# Fitting a minibinder to an acetyltransferase surface

A surface that mixes oily and charged side chains poses an awkward chemical problem. Aromatic rings favor being covered, while lysines and arginines need water or a polar partner, and a binder has to accommodate both at close quarters. The target here, an N-acetyltransferase domain-containing protein from the PVC group, presents just such a mixture to a 68-residue minibinder.

Target sequence: MKVLIKEELTSEEEVALLSLFEESFGCKMSSVTFLRSVVSVIWVEHDEVGLCGAALVERQVNQNYLSKFAVMPMVRGDGVAKLMWETLCDTHASFFWRARAGNPFSAWYMRRSDGCERDDQWSVFWHGLASEDTGDVVAYARMRPRDFIS

Starting binder: MSKVPKEVEVNGITYEFFLLESPSNLFSYEDLKEAGATPISKVGDQVIFYAENDLWLLKDGNYYKEKR

Predicted complex (target, then binder):
Amino acid sequence: MKVLIKEELTSEEEVALLSLFEESFGCKMSSVTFLRSVVSVIWVEHDEVGLCGAALVERQVNQNYLSKFAVMPMVRGDGVAKLMWETLCDTHASFFWRARAGNPFSAWYMRRSDGCERDDQWSVFWHGLASEDTGDVVAYARMRPRDFIS
Amino acid sequence: MSKVPKEVEVNGITYEFFLLESPSNLFSYEDLKEAGATPISKVGDQVIFYAENDLWLLKDGNYYKEKR
Repeated sequence: MKVLIKEELTSEEEVALLSLFEESFGCKMSSVTFLRSVVSVIWVEHDEVGLCGAALVERQVNQNYLSKFAVMPMVRGDGVAKLMWETLCDTHASFFWRARAGNPFSAWYMRRSDGCERDDQWSVFWHGLASEDTGDVVAYARMRPRDFIS
Repeated sequence: MSKVPKEVEVNGITYEFFLLESPSNLFSYEDLKEAGATPISKVGDQVIFYAENDLWLLKDGNYYKEKR
């Protein structure tokens, strides 16, 4: 298993990422415009399967936004997600992310965050941010459209 | 292209597909307990659990929330 950090993607790699996210989340993406903001991709290749996990980091509101973090269903439980998270933290000193309100893994995210702010639609988590920066990232995460069509 | 059901019924309870906007895929049955969920049953690769005041179904790598 090989972990790569990609700062630019080929058209073929973009197609592979979209396929990964749609398979992992079980639905189609609403648009691909977020790719214009991506500054790094943590890319995991499995020797037998190929692309099996990816984490996308966008530059938003002068902070790092973790917009997608997915592992293929067929290889879940093989430690890929933990490896990706460790790599994410080693690569980026600070970042933020969101989850839908009621997401069943709030405790997992809380354990990995320095803080959280919730409303009735979103829980916004952050790691490594200065306190004066949290207001802007919370506002951004709450205003960002949903990435998938149901 | 995978086809994910919008609803699944188990023992008279209907569960509706819940799209996670974050990683949906860390969690085996054992990982659910680490994540703070309370597993209720496991039959094959179907897991029913409580989390965040709701009943949930994990099936084929996808999460479904109890429909009221």

Every structure below is computed, and so is every gain, loss or tie in binding; nothing is measured. Each mutant is compared with the parent sequence, meaning the best design up to that point, and all mutations are in the binder.

1. E34F/W56D makes predicted binding much weaker. In the parent sequence, the backbone of binder Glu34 hydrogen-bonds to target Arg111, and binder Trp56 rests against target Pro104. The mutant has no reliable pose, so its contacts cannot be read. Putting a small, charged aspartate beside a nonpolar proline ring could be costly, but the two mutations cannot be judged separately.

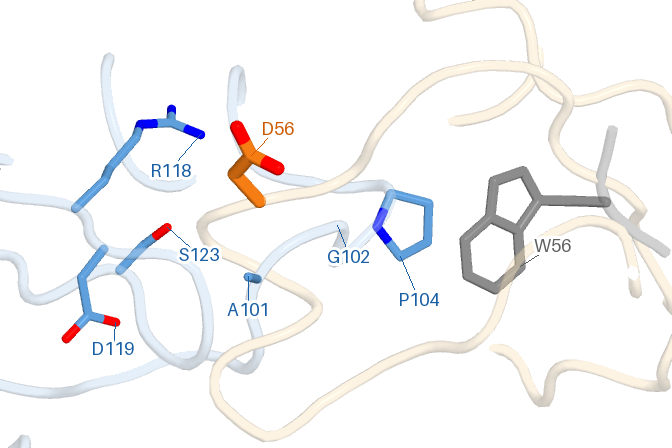
W56D laid onto the parent's pose near target Pro104, with the old side chain gray, the new one orange and target residues blue, as in all close-ups. Dashes in these pictures mark polar contacts in a single prediction; the text goes by what most predictions agree on, which may be fewer bonds.

2. F27W leaves predicted affinity essentially unchanged. Phenylalanine at this binder loop position lies against target Phe105 and Trp108, and tryptophan keeps the same partners. The larger ring seems to fit without adding anything useful, so Phe27 stays.

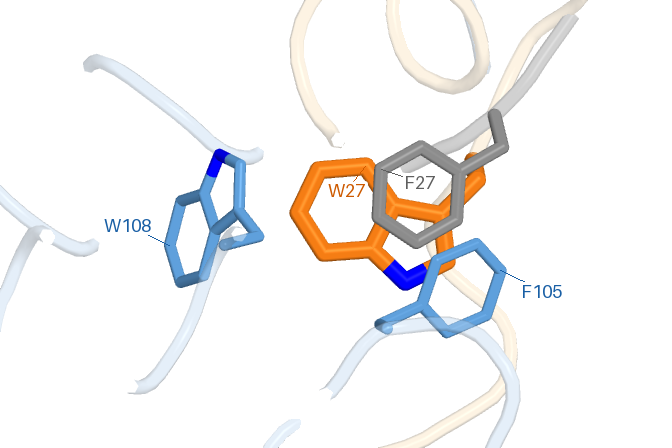
F27W beside target Phe105 and Trp108.

3. With F18R, predicted affinity decreases. The binder's loop residue Phe18 originally lies along target Arg100 and Asn103, whereas the mutant cannot be placed with confidence. An aromatic face can stack against an arginine, so replacing it with a second positive charge may turn an attraction into a repulsion.

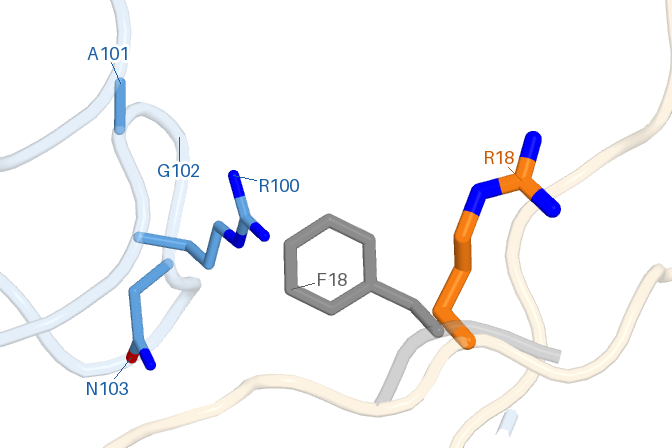
F18R near target Arg100 and Asn103.

4. F17Y has a neutral effect on predicted binding. On the binder's second strand, Phe17 touches target Cys27; tyrosine instead hydrogen-bonds to the backbone of target Phe25. Meanwhile, binder Leu20 loses target Phe105, and binder Glu21 loses its salt bridge to target Arg98. Gains and losses may simply cancel, and the mutation is not kept.

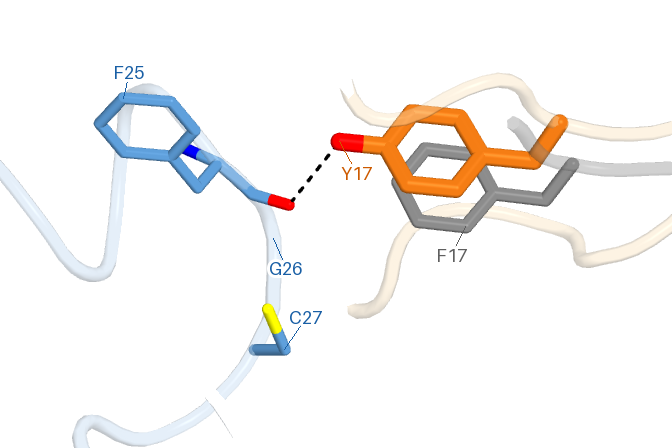
F17Y alongside target Phe25, Gly26 and Cys27.

5. N25F increases predicted affinity. The binder's Asn25, in a loop, only grazes target Ser24, Ala70, Val71 and Arg76. Phenylalanine settles among target Phe69, Ala81, Trp85, Trp108 and Tyr109, and filling this largely aromatic pocket with a nonpolar ring is the likely benefit. Binder Glu34 also gains a salt bridge to target Lys82, although the Leu20 and Glu21 contacts lost in the previous mutant disappear here too. This becomes the parent sequence.

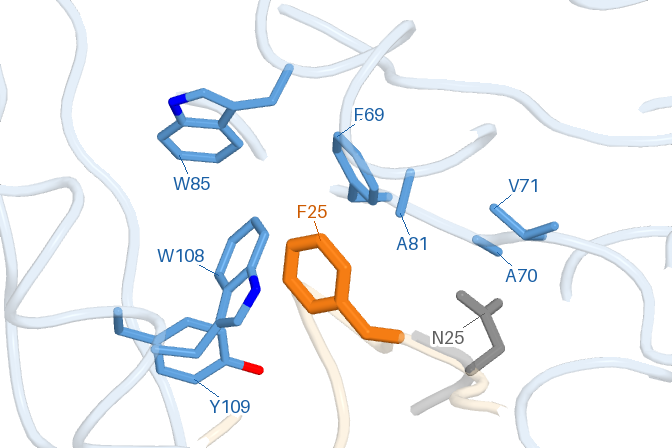
N25F among target Phe69, Ala81, Trp85, Trp108 and Tyr109.

6. Predicted binding is weaker for L32V. From the binder's helix, Leu32 reaches target Phe105, while valine makes no lasting contact with the target. Both are hydrophobic, but valine is a carbon shorter and probably cannot span the gap.

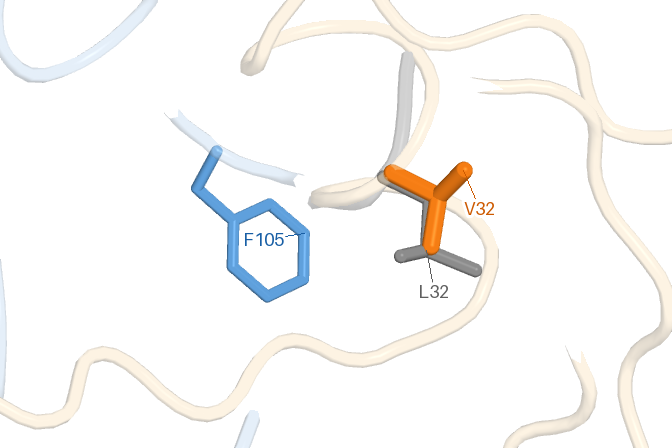
L32V and target Phe105.

7. L20W/L32I brings a large decrease in predicted affinity. Binder Leu20, in a loop, had touched target Pro104, and binder Leu32 had touched target Phe105. No trustworthy pose emerges for the mutant. Tryptophan adds bulk, and isoleucine branches closer to the backbone than leucine; either could upset the fit.

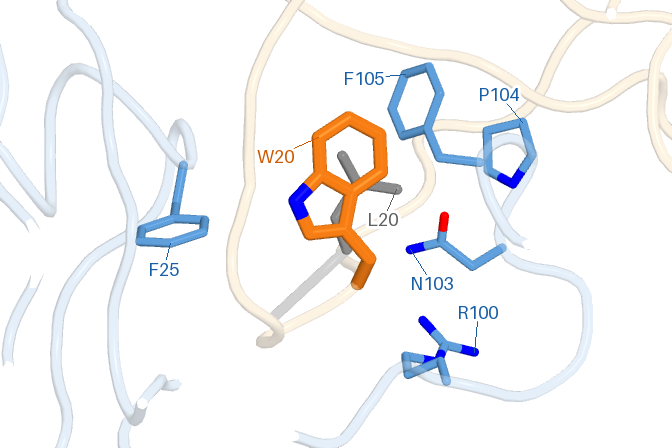
L20W near target Phe25, Pro104 and Phe105.

8. For D31H/A51M, predicted affinity decreases. Histidine in the binder's helix removes a close approach between binder Asp31 and the like-charged target Asp78, but forms no stable contact itself. On the fourth strand, methionine keeps alanine's contact with target Pro104 and adds Phe105, while neighboring binder Glu52 loses target Pro104 and Ser106. The longer side chain may displace its neighbor, though neither mutation is tested alone.

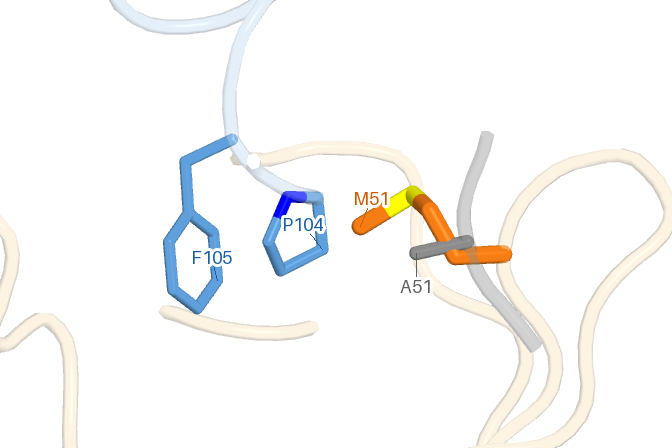
A51M next to target Pro104 and Phe105.

9. F25W/F49L weakens predicted binding. Binder Phe25 had filled the aromatic pocket, but tryptophan gives up those partners and touches only target Phe105. On the fourth strand, binder Phe49 had covered target Pro104 and Phe105, which leucine fails to hold, and binder Ala35 also loses target Phe105. One replacement may be too large and the other too small, with their shares of the loss unknown.

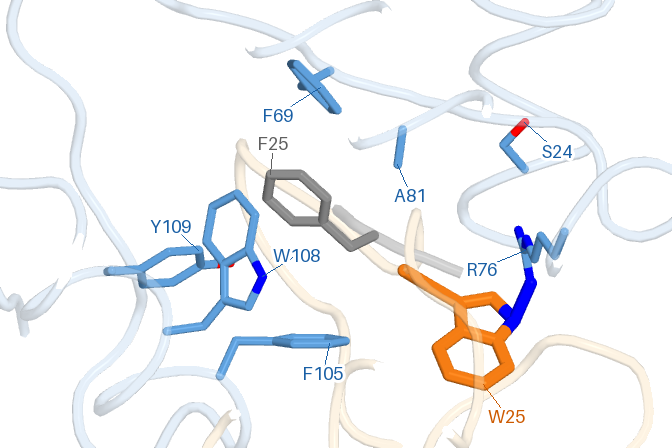
F25W with target Phe69, Phe105, Trp108 and Tyr109.

10. With L20Y/E34R, predicted binding is far weaker. Tyrosine trades binder Leu20's contact with target Pro104 for target Phe25 and Phe105. Arginine loses both binder Glu34's salt bridge to target Lys82 and its backbone hydrogen bond to target Arg111, which it now merely brushes. Binder Ser22 and Ala35 lose contacts as well. Reversing the charge near basic target residues is a plausible cause, but the tyrosine may contribute.

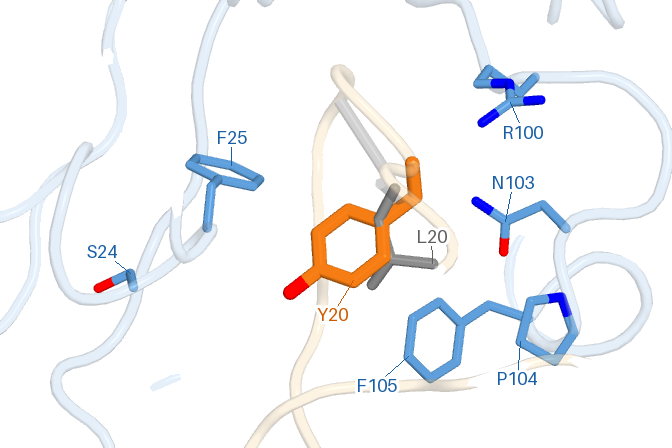
L20Y near target Phe25, Pro104 and Phe105.

11. L26F/N62K makes predicted binding stronger. In the binder's loop, Leu26 had touched target Pro73, whereas phenylalanine meets target Phe105 and Trp108. On the sixth strand, Asn62 had hardly reached target Phe25 and Gly26; lysine lies against that phenylalanine, despite coming near the positive target Arg76. Binder Met1 gains target Glu22, and binder Glu21 swaps target Arg100 and Trp122 for Phe148. Better coverage of target rings may explain the gain, with credit belonging to the pair. Both mutations enter the parent sequence.

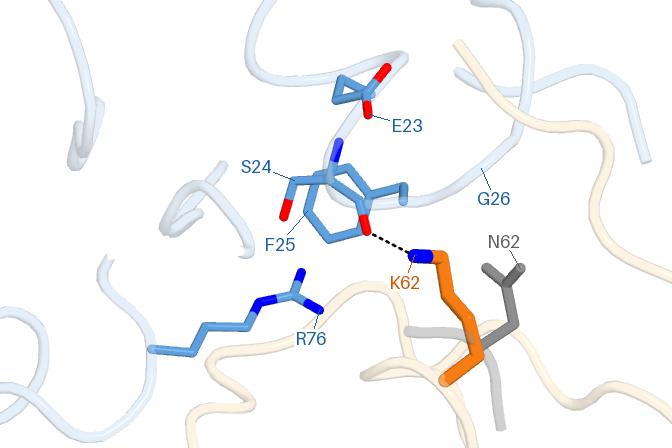
N62K near target Phe25, Gly26 and Arg76.

12. K3F sharply decreases predicted affinity. Neither lysine nor phenylalanine at this position near the binder's N-terminus holds a contact with the target. Farther away, binder Glu21 loses target Phe148 and binder Ser22 loses target Ala99 and Asn103, while binder Phe25 and Phe27 gain aromatic partners. These scattered shifts do not explain so large a drop.

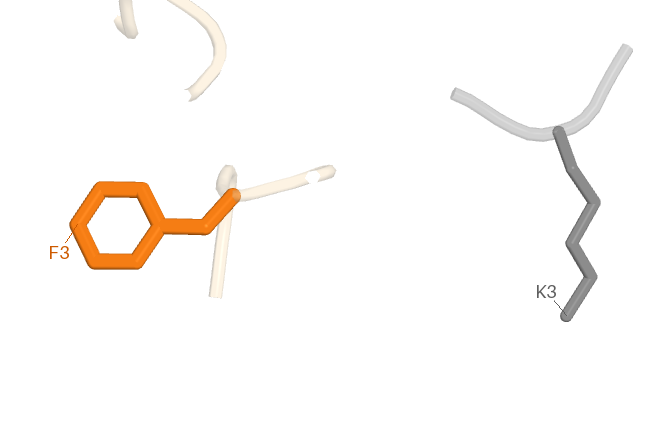
K3F with the old binder laid onto the new pose and no target residue close enough to draw.

13. F26R/E34L gives weaker predicted binding. Binder Phe26 had rested on target Phe105 and Trp108; arginine instead contacts target Ser24 and hydrogen-bonds to its backbone. Leucine preserves the backbone hydrogen bond from binder position 34 to target Arg111, but removes a negative charge. Elsewhere, binder Leu20 loses target Phe105 and binder Pro23 loses target Trp85. Lost aromatic packing, lost charge or both could be responsible.

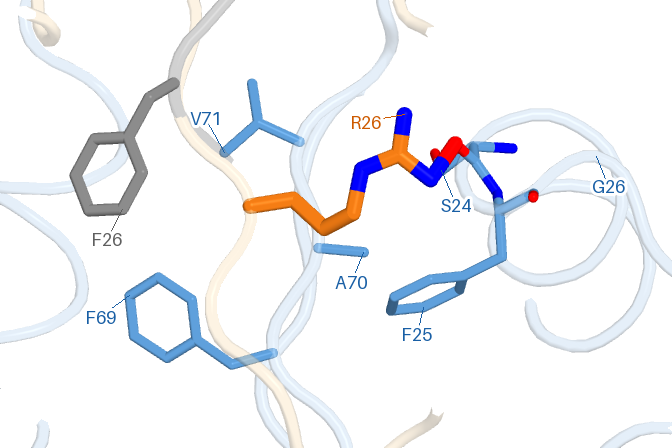
F26R near target Ser24 and Phe25, with the old binder laid onto the new pose.

14. Predicted affinity increases with P23L. The binder's loop residue Pro23 sits among target Leu66, Phe69, Trp85 and Trp97, with a backbone hydrogen bond to target Tyr109. Leucine keeps Leu66, Phe69 and Trp97, drops Trp85, and replaces the hydrogen bond with packing against Tyr109. Nearby, binder Glu21 gains a backbone hydrogen bond to target Lys68, and binder Leu20 shifts from target Phe105 to Phe25. Leucine may fill this hydrophobic hollow better while freeing the loop from proline's rigid ring. It is carried forward.

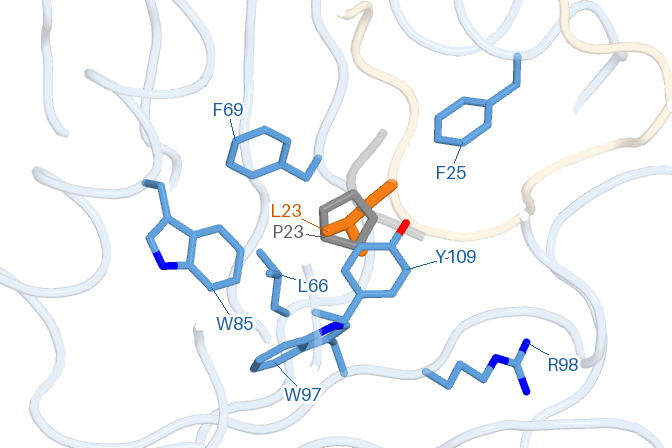
P23L among target Leu66, Phe69, Trp97 and Tyr109.

15. K3F/L58Q strengthens predicted binding. Binder position 3 again has no consistent target contact, and on the fifth strand glutamine gives up Leu58's faint touch on target Arg76. Binder Met1 gains target Lys28 and binder Ser2 gains a backbone hydrogen bond to target Glu23, though a few contacts lapse elsewhere. The N-terminus may be better seated, but the mutated residues' own contacts offer no explanation. Since K3F alone did badly in an earlier parent sequence, its effect appears to depend on context. Both mutations are kept.

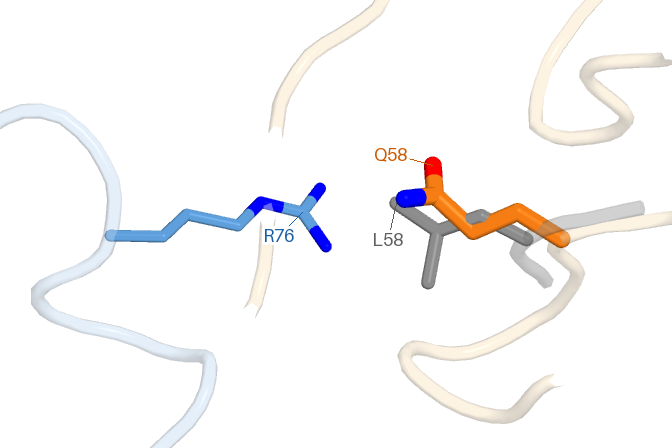
L58Q near target Arg76.

16. E34K makes predicted binding much weaker. The backbone hydrogen bond from this binder helix position to target Arg111 survives, but the salt bridge to target Lys82 is gone. Binder Met1 also loses target Glu22 and Cys27, and binder Ser2 loses its bond to target Glu23. This mutant isolates position 34 and suggests that its charge matters, since lysine now stands where an acid complemented the target's own lysine.

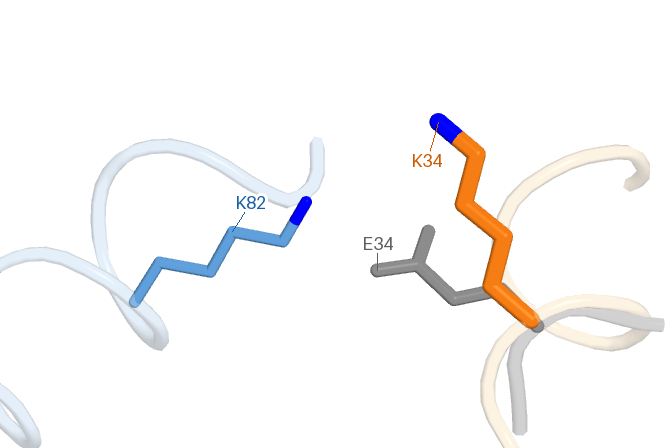
E34K and target Lys82.

The best design overall is mutant 15, which carries K3F/P23L/N25F/L26F/L58Q/N62K. Its predicted binding is far stronger than that of the starting binder, and its interface is modelled with confidence.

Final binder: MSFVPKEVEVNGITYEFFLLESLSFFFSYEDLKEAGATPISKVGDQVIFYAENDLWLQKDGKYYKEKR

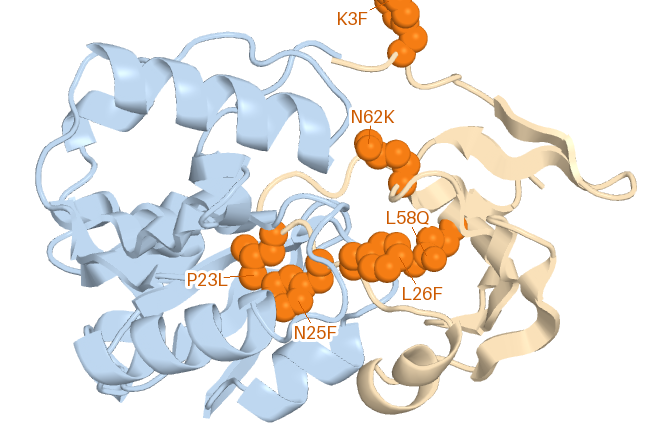
The final complex, with the target pale blue, the binder pale orange and side chains that differ from the start as orange spheres.

Above all, the predictions favor a binder loop that fills the target's hydrophobic pocket. Leucine at binder position 23 meets target Leu66, Phe69, Trp85, Trp97 and Tyr109 in the final model, and phenylalanine at 25 meets target Phe69, Ala81, Trp85, Trp108 and Tyr109. Each improves predicted affinity as a single mutation. Between and beside them, binder Ser22 and Ser24 form backbone hydrogen bonds with target Phe69.

Around that core, the models favor nonpolar cover for target Pro104, Phe105 and Trp108: an aromatic ring at binder position 27, leucine over valine at 32, and the existing Phe49 and Trp56, although those last two are only altered in double mutants. Binder Phe26 and Lys62 are supported as a pair, with Phe26 ending up against target Arg76. The target's basic residues are matched by binder Phe18 along Arg100, binder Glu21 at Arg146 and binder Glu34 at Lys82.

The predictions argue against a positive charge at binder position 18 or 34, and against shortening side chains that reach target Phe105. Extra bulk also calls for caution, since larger rings at binder positions 20 and 25 appear only in double mutants with weaker predicted binding. What this surface seems to reward is a nonpolar side chain sized to its space, with acids kept beside the target's positive charges.